The surface this antibody Fv covers spans a largely hydrophobic patch of strands, neighboring helices that mix small and charged side chains, and a C-terminal tail ending in two glycines. It belongs to the molybdopterin synthase sulfur carrier subunit from Planctomycetota.

Target sequence: MKLTLEWMSQLRVAAGTALQVLDCPDGVHLTEALEQAIAELPDDRSEALRPLVLVDGRRVSALLVALDGVQVLTDGNPELRPGSTLVLSSPIAGG

Starting design: VH: EVQLQQSGPELVKPGASVKISCKASGYVSIFDHFNWMKQSPEKSLEWIGEIMLFFGTTTDNQKFKAKATLTVDKSSSTAYMQLKSLTSEDSAVYYCARDLADYWGQGTSVTVSS VL: DIVLTQSPASLAVSLGQRATISCRASESVRQNLLNFLQWYQQKPGQPPKVLIYAADNLESGVPARFSGSGSGTDFSLNIHPVEEDDIAMYFCQQHVAPPSTFGGGTKLEIK

In silico complex, binder last:
């Protein structure tokens, strides 16, 4: 199934791209999709981005996640639907 | 894709307040930040602060905390900056910019004169 | 606050030659293996335009004659070959820590 990820703010800088289209297994959960997204980036980008997104297989508590443009995910690891869009940001200082 | 349209020039007297708007059109994301910058004549750019469009949360430069108040209207994708107790030192061009300042508005000239 | 010092304050370069602008940060702007430093061009009467992000990544639509280099505290913007369209002010900006700060600017002229 296809997912679209939007990396914002310092996550965009770390990822080296604002948008990433991901082809995931059906029934993928949020953290597995994030792990696959990070792993598909070039090694230097993956290394920079990972600590801003995942620690020990769990999303970083400061990570901002919104599903389908409107649904802010405060906690949890939901199963994602085909064609879902994720917007990801971090609280950042300045700019 | 994103275009930022700022309100027009302001000519005001000392002690007054002004409210500058910055409207985003095109694609706008739920976590978009609007940044505000001041550029006075013969000075470099100064960052005033930022505000998240959807949440209204701010990060302020302490230098401007007493001078500037940042607000948003998420239904119209518009950010506002109110400058209060204006003096001649506040005369400048004020810019809004998206996220890491990668898309800029046209600027709003504020002139404070007696 | 992280202070960014640009040098020179102005420079004049012949058409077709190389222009080099320096930006030095008072503290490292490198975090998680990335440098959170951007370069801008500003022509009179216009807002700044991003040229380079993350120290050395060319923004889409910016000519390849612009390039950035450096890491940590010392950064450079290079323009080669210099063209008439490059007459402008150039600024660096850090966005690793609040408040975000800008360099004092460098004026590029053609001699």
């Amino acid at each position: 199934m296809k997912l679209t990820l939007e990396w914002m703010s310092q996550l965009r800088v770390a990822a080296g791209t604002a948008l990433q289209v991901l082809d995931c297994p059906d029934g993928v959960h949020l953290t597995e999709a994030l792990e696959q997204a990070i792993a598909e980036l070039p090694d230097d980008r993956s290394e920079a981005l990972r600590p801003l997104v995942l620690v020990d297989g769990r999303r970083v508590s400061a990570l901002l996640v919104a599903l389908d443009g409107v649904q802010v995910l405060t906690d949890g690891n939901p199963e994602l639907r085909p064609g879902s869009t994720l917007v990801l940001s971090s609280p950042i200082a300045g700019g | 894709e994103v275009q930022l349209q700022q309100s027009g020039p302001e000519l005001v007297k000392p002690g007054a307040s002004v409210k500058i708007s910055c409207k985003a059109s095109g694609y706008v994301s739920i976590f978009d930040h609007f940044n505000w910058m001041k550029q006075s004549p013969e000075k470099s750019l100064e960052w005033i602060g930022e505000i998240m469009l959807f949440f209204g949360t701010t990060t302020d430069n302490q230098k401007f905390k007493a001078k500037a108040t940042l607000t948003v209207d998420k239904s119209s994708s518009t950010a506002y900056m109110q400058l209060k107790s204006l003096t001649s030192e506040d005369s400048a061009v004020y810019y809004c910019a998206r996220d890491l300042a990668d898309y800029w508005g046209q600027g709003t000239s504020v002139t404070v004169s007696s | 606050d992280i202070v960014l010092t640009q040098s020179p304050a102005s420079l004049a370069v012949s058409l077709g030659q190389r222009a080099t602008i320096s930006c030095r940060a008072s503290e490292s702007v490198r975090q998680n293996l990335l440098n959170f430093l951007q370069w801008y061009q500003q022509k009179p009467g216009q807002p700044p335009k991003v040229l380079i992000y993350a120290a050395d990544n060319l923004e889409s639509g910016v000519p390849a004659r612009f390039s950035g280099s450096g890491s940590g505290t010392d950064f450079s913007l290079n323009i080669h070959p210099v063209e008439e369209d490059d007459i402008a002010m150039y600024f660096c900006q850090q966005h690793v820590a609040p408040p975000s700060t800008f360099g004092g600017g460098t004026k590029l002229e053609i001699k």

Every structure and change in binding here is computed, and none is measured. HC and LC mark the binder's heavy and light chains, and residues without either label belong to the target. Numbering runs sequentially along each chain. Each candidate is built on the best design so far, the baseline, and compared with it.

Problem: What does HC D102T, in CDR-H3, do?

Solution: It makes no clear difference in silico, so the baseline stays. HC Asp102 forms a salt bridge with Arg12, whereas threonine only grazes that residue. The charge pair seems dispensable here, perhaps because water competes for both partners.

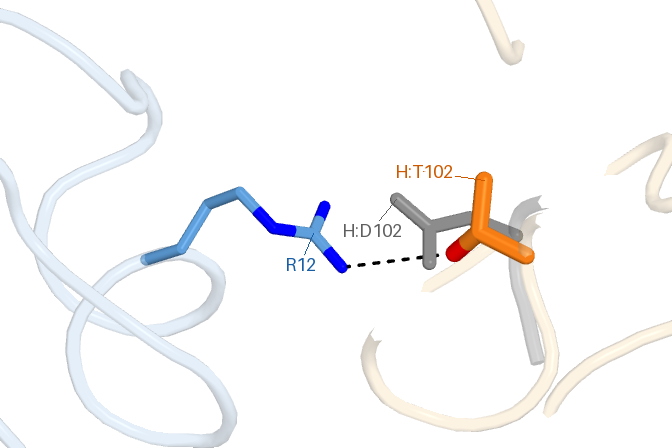
HC D102T beside target Arg12, with the old side chain in gray, the new one in orange and the target in blue. In every panel, a dashed line is a polar contact in that particular model; some don't hold up in repeat predictions, and the text doesn't count them.

Problem: How does HC D99E + LC L34M fare?

Solution: The pair is computed to be neutral and is not kept. In CDR-H3, the longer HC Glu99 reaches a hydrogen bond with Ser9, where aspartate only brushes Met8 and Gly95. In CDR-L1, methionine covers Val13, Ala14 and Ala48 just as leucine does.

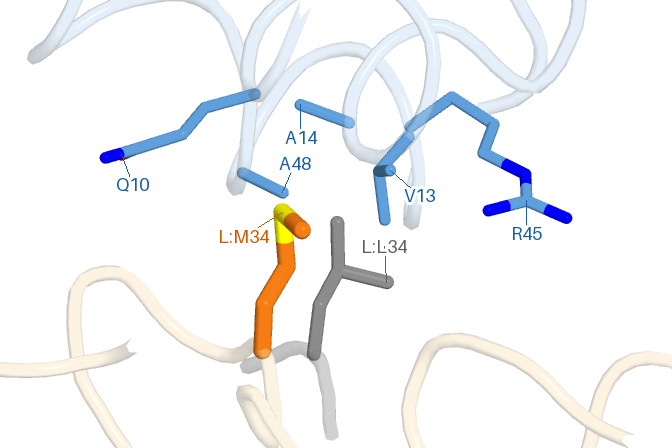
LC L34M among target Val13, Ala14 and Ala48.

Problem: What comes of HC L100V + LC F36Y + LC A97F?

Solution: This candidate ties with the baseline in silico and is set aside. HC Val100 keeps leucine's contact with Ser9 but loses Gly95, and LC Tyr36 lies against Gln10 as phenylalanine does. LC Phe97 rests more fully on Ala93, and HC Asp99 gains a hydrogen bond to Ser9. Small gains and losses may cancel.

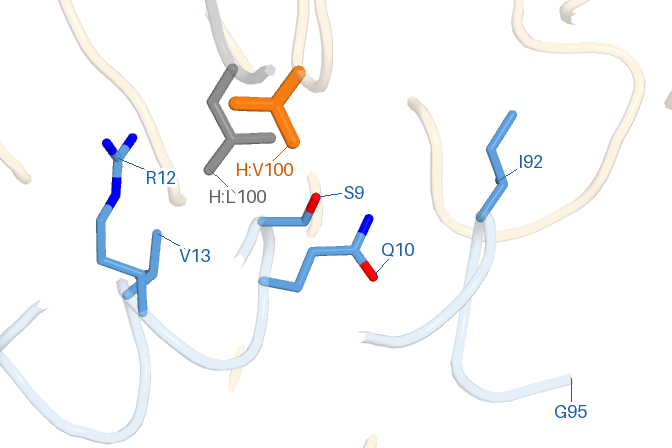
HC L100V near target Ser9, Val13 and Gly95.

Problem: And HC S29N + LC F36Y + LC P98V?

Solution: Predicted binding hardly moves, and the baseline holds. HC Asn29, in CDR-H1, stays on Met8 and adds a hydrogen bond to Glu6. The LC swaps preserve contacts with Gln10 and Ala93. Elsewhere, HC Glu50 picks up Ile92 while HC Ile30 loses Ala66.

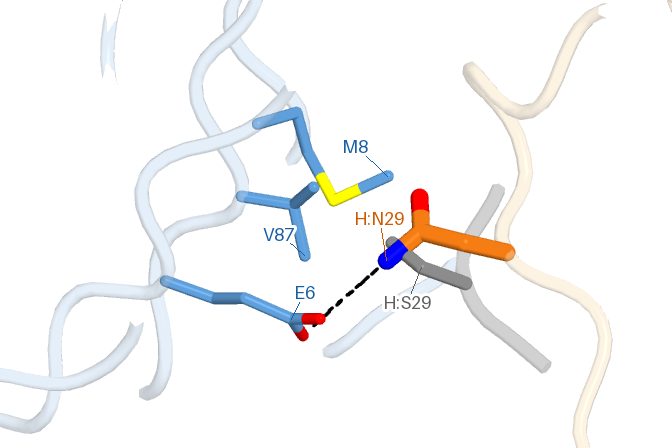
HC S29N with target Glu6, Met8 and Val87.

Problem: What happens with HC E50N + HC D99Y + LC F36R?

Solution: It underperforms in silico and is dropped. In the baseline, the two HC acids sit loosely by the target's tail and LC Phe36 leans on Gln10. The candidate cannot be placed reliably on the target, so contacts cannot explain the loss or single out a swap.

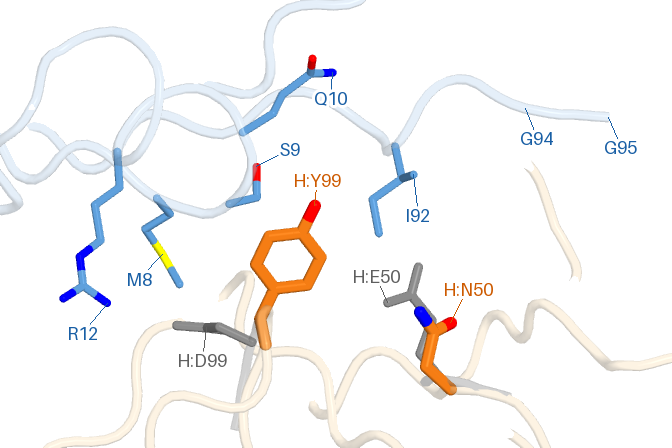
HC D99Y + HC E50N near target Met8, Ile92, Gly94 and Gly95.

Problem: What is the effect of HC S29R alone?

Solution: The swap is computed to be favorable and enters the baseline. Arginine keeps serine's contact with Met8 and adds a salt bridge to Glu6, while HC Phe31 also settles against Met8. Since the earlier candidate with asparagine offers Glu6 a neutral hydrogen bond without an overall gain, charge and reach probably matter here.

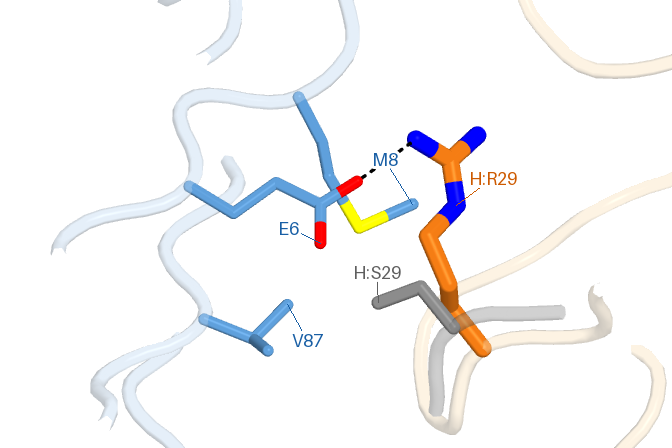
HC S29R with target Glu6, Met8 and Val87.

Problem: Where does HC R29D + LC L34A lead?

Solution: It underperforms by a wide margin in silico and is discarded. HC Asp29 replaces the salt bridge with a negative charge next to Glu6, and LC Ala34 scarcely reaches Ala14 and Ala48, which leucine covers. The binder shifts, making some new contacts but losing the hydrogen bond from HC Tyr27 to Glu6. Repulsion and lost packing may both contribute.

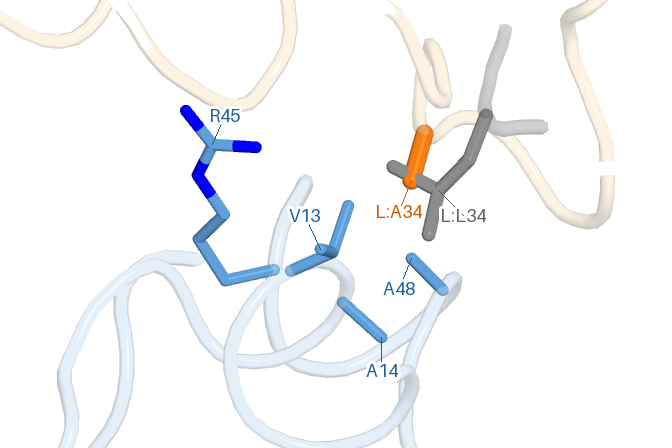
LC L34A facing target Val13, Ala14 and Ala48.

Problem: How about HC F31R + HC N35F + LC L34F?

Solution: This set is computed to be strongly unfavorable, leaving the baseline in place. HC Phe31 normally lies across Met8, Leu64, Val65, Ala66, Val87 and Ser89, while LC Leu34 covers helical alanines and HC Asn35 has no lasting target contact. Arginine plausibly suits that greasy strand patch poorly, but with no dependable model of the new complex, the cause remains open.

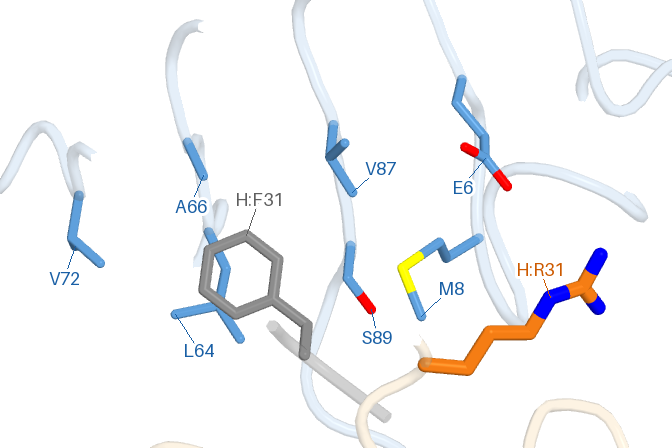
HC F31R, overlaid on the earlier design's pose, among target Met8, Leu64, Ala66 and Val87.

Problem: What does HC L100I + LC N57R bring?

Solution: It outperforms the baseline in silico, and both swaps are carried forward. HC Ile100 keeps Ser9 and trades Gly95 for the hydrophobic Val13. In CDR-L2, LC Arg57 gives up asparagine's hydrogen bond to Arg45, lies against that residue despite their like charges, and hydrogen bonds to the Val13 backbone. Arg12 also gains salt bridges with HC Asp102 and LC Glu59 relative to the previous baseline. A closer fit around this helix may explain the result, though neither swap is isolated.

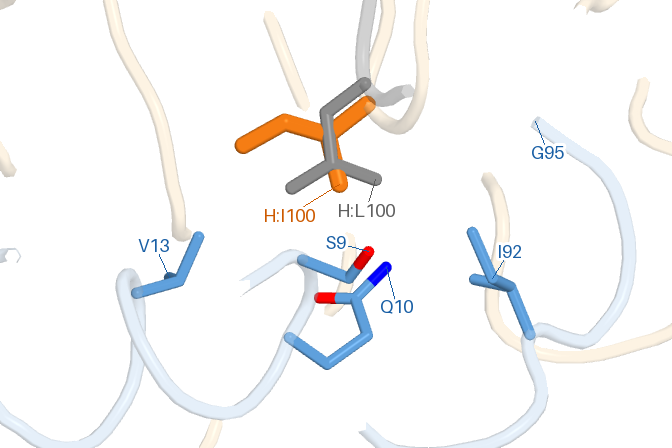
HC L100I near target Ser9, Val13 and Gly95.

Problem: How does HC F31I + HC D99L compare?

Solution: The computed effect is strongly unfavorable, and neither swap stays. HC Ile31 still touches much of the strand patch, gaining Leu88 but losing Val65 and Ser89. HC Leu99 reaches Ile92, while LC His95 loses a hydrogen bond to Gln10. Several new hydrophobic contacts appear, so greasiness alone seems insufficient: the flat ring, the aspartate or both may be needed.

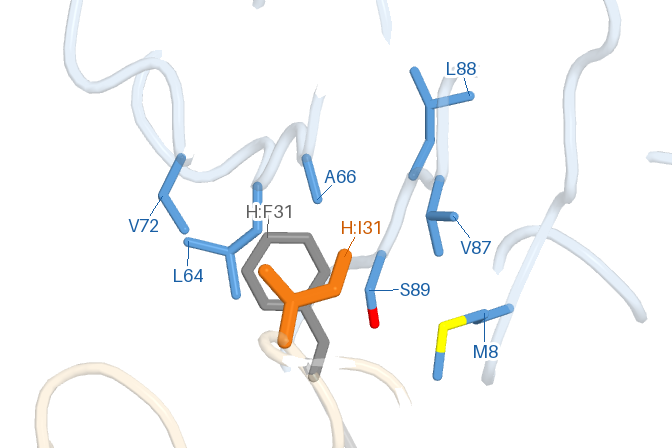
HC F31I against target Met8, Leu64, Val87, Leu88 and Ser89.

Problem: What does LC A97M, in CDR-L3, change?

Solution: Essentially nothing in silico, so alanine remains. It only skims Ala93, and the longer methionine finds no consistent partner on the target.

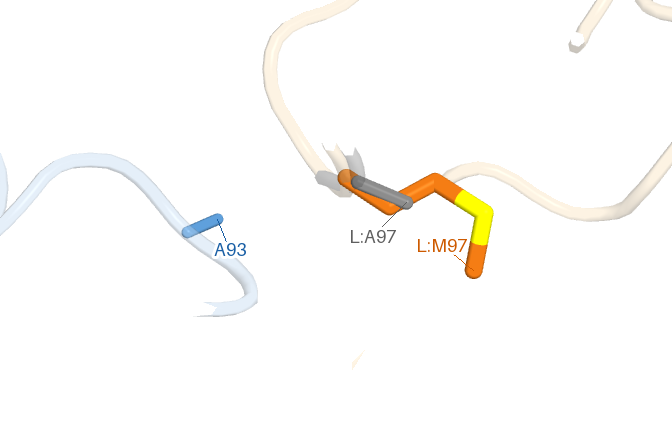
LC A97M beside target Ala93.

Problem: What follows from HC R29S + HC I100V + LC P98T?

Solution: The candidate underperforms heavily in silico and is not adopted. HC Ser29 reduces the Glu6 salt bridge to a hydrogen bond, HC Val100 retains Ser9 and Val13, and LC Thr98 sits more loosely on Ala93 than proline. The LC Glu59 bridge to Arg12 and an LC His95 hydrogen bond to Gln10 also vanish. Undoing the favorable arginine swap probably accounts for part of the loss.

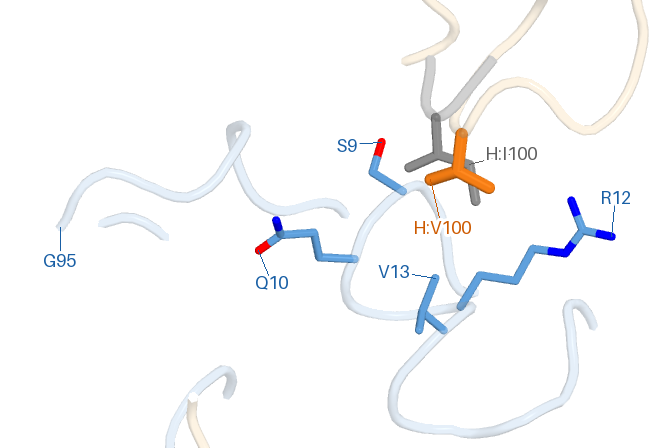
HC I100V near target Ser9, Arg12 and Val13.

Problem: What about HC A101L + LC P98T + LC S100L?

Solution: The combination is computed to be favorable and becomes the baseline. Where proline simply rests on Ala93, LC Thr98 contacts Ile92 and makes backbone-to-backbone hydrogen bonds with Ala93 and Gly95. LC Leu100 also meets Ile92, replacing serine's contact with Gly94. HC position 101 makes no lasting target contact before or after.

Removing proline frees a backbone NH, which may help CDR-L3 pair with the tail. The same threonine makes no such bonds in the previous candidate, however, so its role appears to depend on the accompanying swaps.

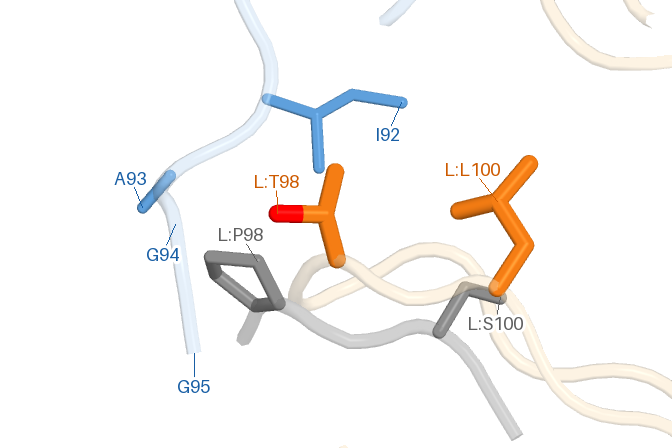
LC P98T + LC S100L along target Ile92, Ala93, Gly94 and Gly95.

Problem: How does LC A97M behave on this baseline?

Solution: It is again neutral in silico and is left out. Methionine now rests against Gly95, where alanine only brushes the tail, but the added contact brings no evident benefit.

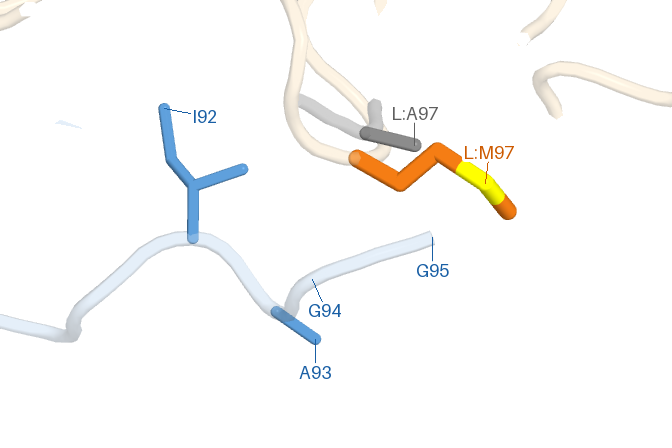
LC A97M with target Ile92 through Gly95.

Problem: What results from HC F55W + LC L34I + LC F36H?

Solution: These swaps are computed to be unfavorable, so the baseline stands. HC Trp55, in CDR-H2, covers Val72 more fully than phenylalanine, and LC His36 hydrogen bonds to Gln10. Yet both LC positions lose Val13, and LC Thr98 loses its Ile92 contact and its backbone bond to Ala93. The losses at helix and tail may outweigh the gains.

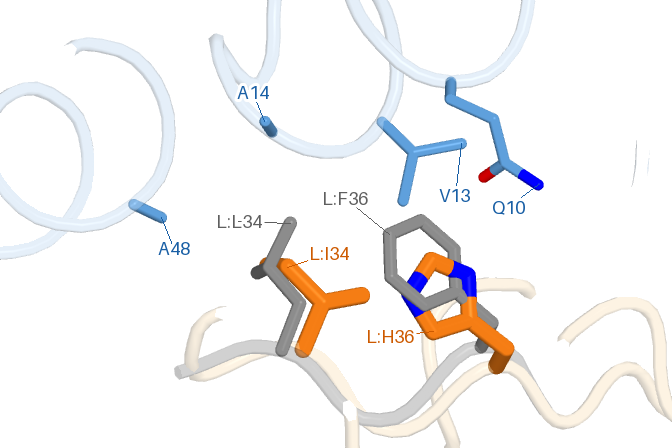
LC L34I + LC F36H by target Gln10, Val13, Ala14 and Ala48.

The best design overall carries HC S29R + HC L100I + HC A101L + LC N57R + LC P98T + LC S100L. It far outperforms the starting design in silico, and its interface is predicted with confidence.

Final design: VH: EVQLQQSGPELVKPGASVKISCKASGYVRIFDHFNWMKQSPEKSLEWIGEIMLFFGTTTDNQKFKAKATLTVDKSSSTAYMQLKSLTSEDSAVYYCARDILDYWGQGTSVTVSS VL: DIVLTQSPASLAVSLGQRATISCRASESVRQNLLNFLQWYQQKPGQPPKVLIYAADRLESGVPARFSGSGSGTDFSLNIHPVEEDDIAMYFCQQHVATPLTFGGGTKLEIK

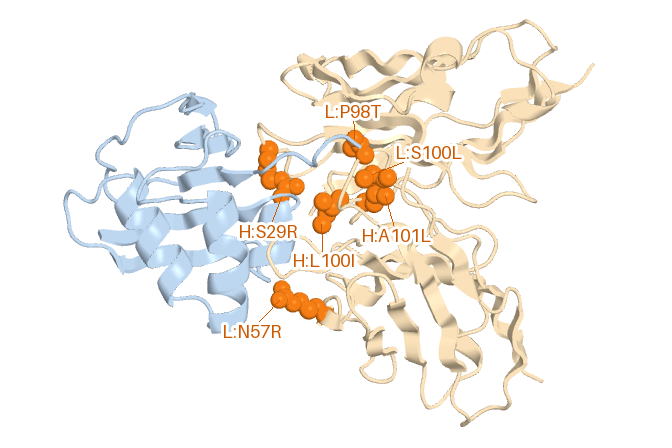
The final complex, with the target in pale blue, the binder in pale orange and side chains that differ from the start as orange spheres.

On the target's strands, the predictions favor a long, positive side chain at HC 29 to pair with Glu6, the only gain traced to a single swap. They also favor keeping HC Phe31 on the hydrophobic patch and HC Asp99 or a similar acid nearby, though that evidence comes from combined swaps.

At the helices, the preferred arrangement has leucine or methionine at LC 34, phenylalanine or tyrosine at LC 36, and HC Ile100 together with LC Arg57, with acidic partners for Arg12. At the tail, it has LC Thr98 and LC Leu100, introduced alongside HC Leu101, supplying backbone hydrogen bonds and cover for Ile92.

The predictions argue against an acid facing Glu6, and against combinations that remove the HC Phe31 ring or thin the packing around Val13, Ala14 and Ala48. Extra bulk at LC 97 earns nothing, even when it touches the target.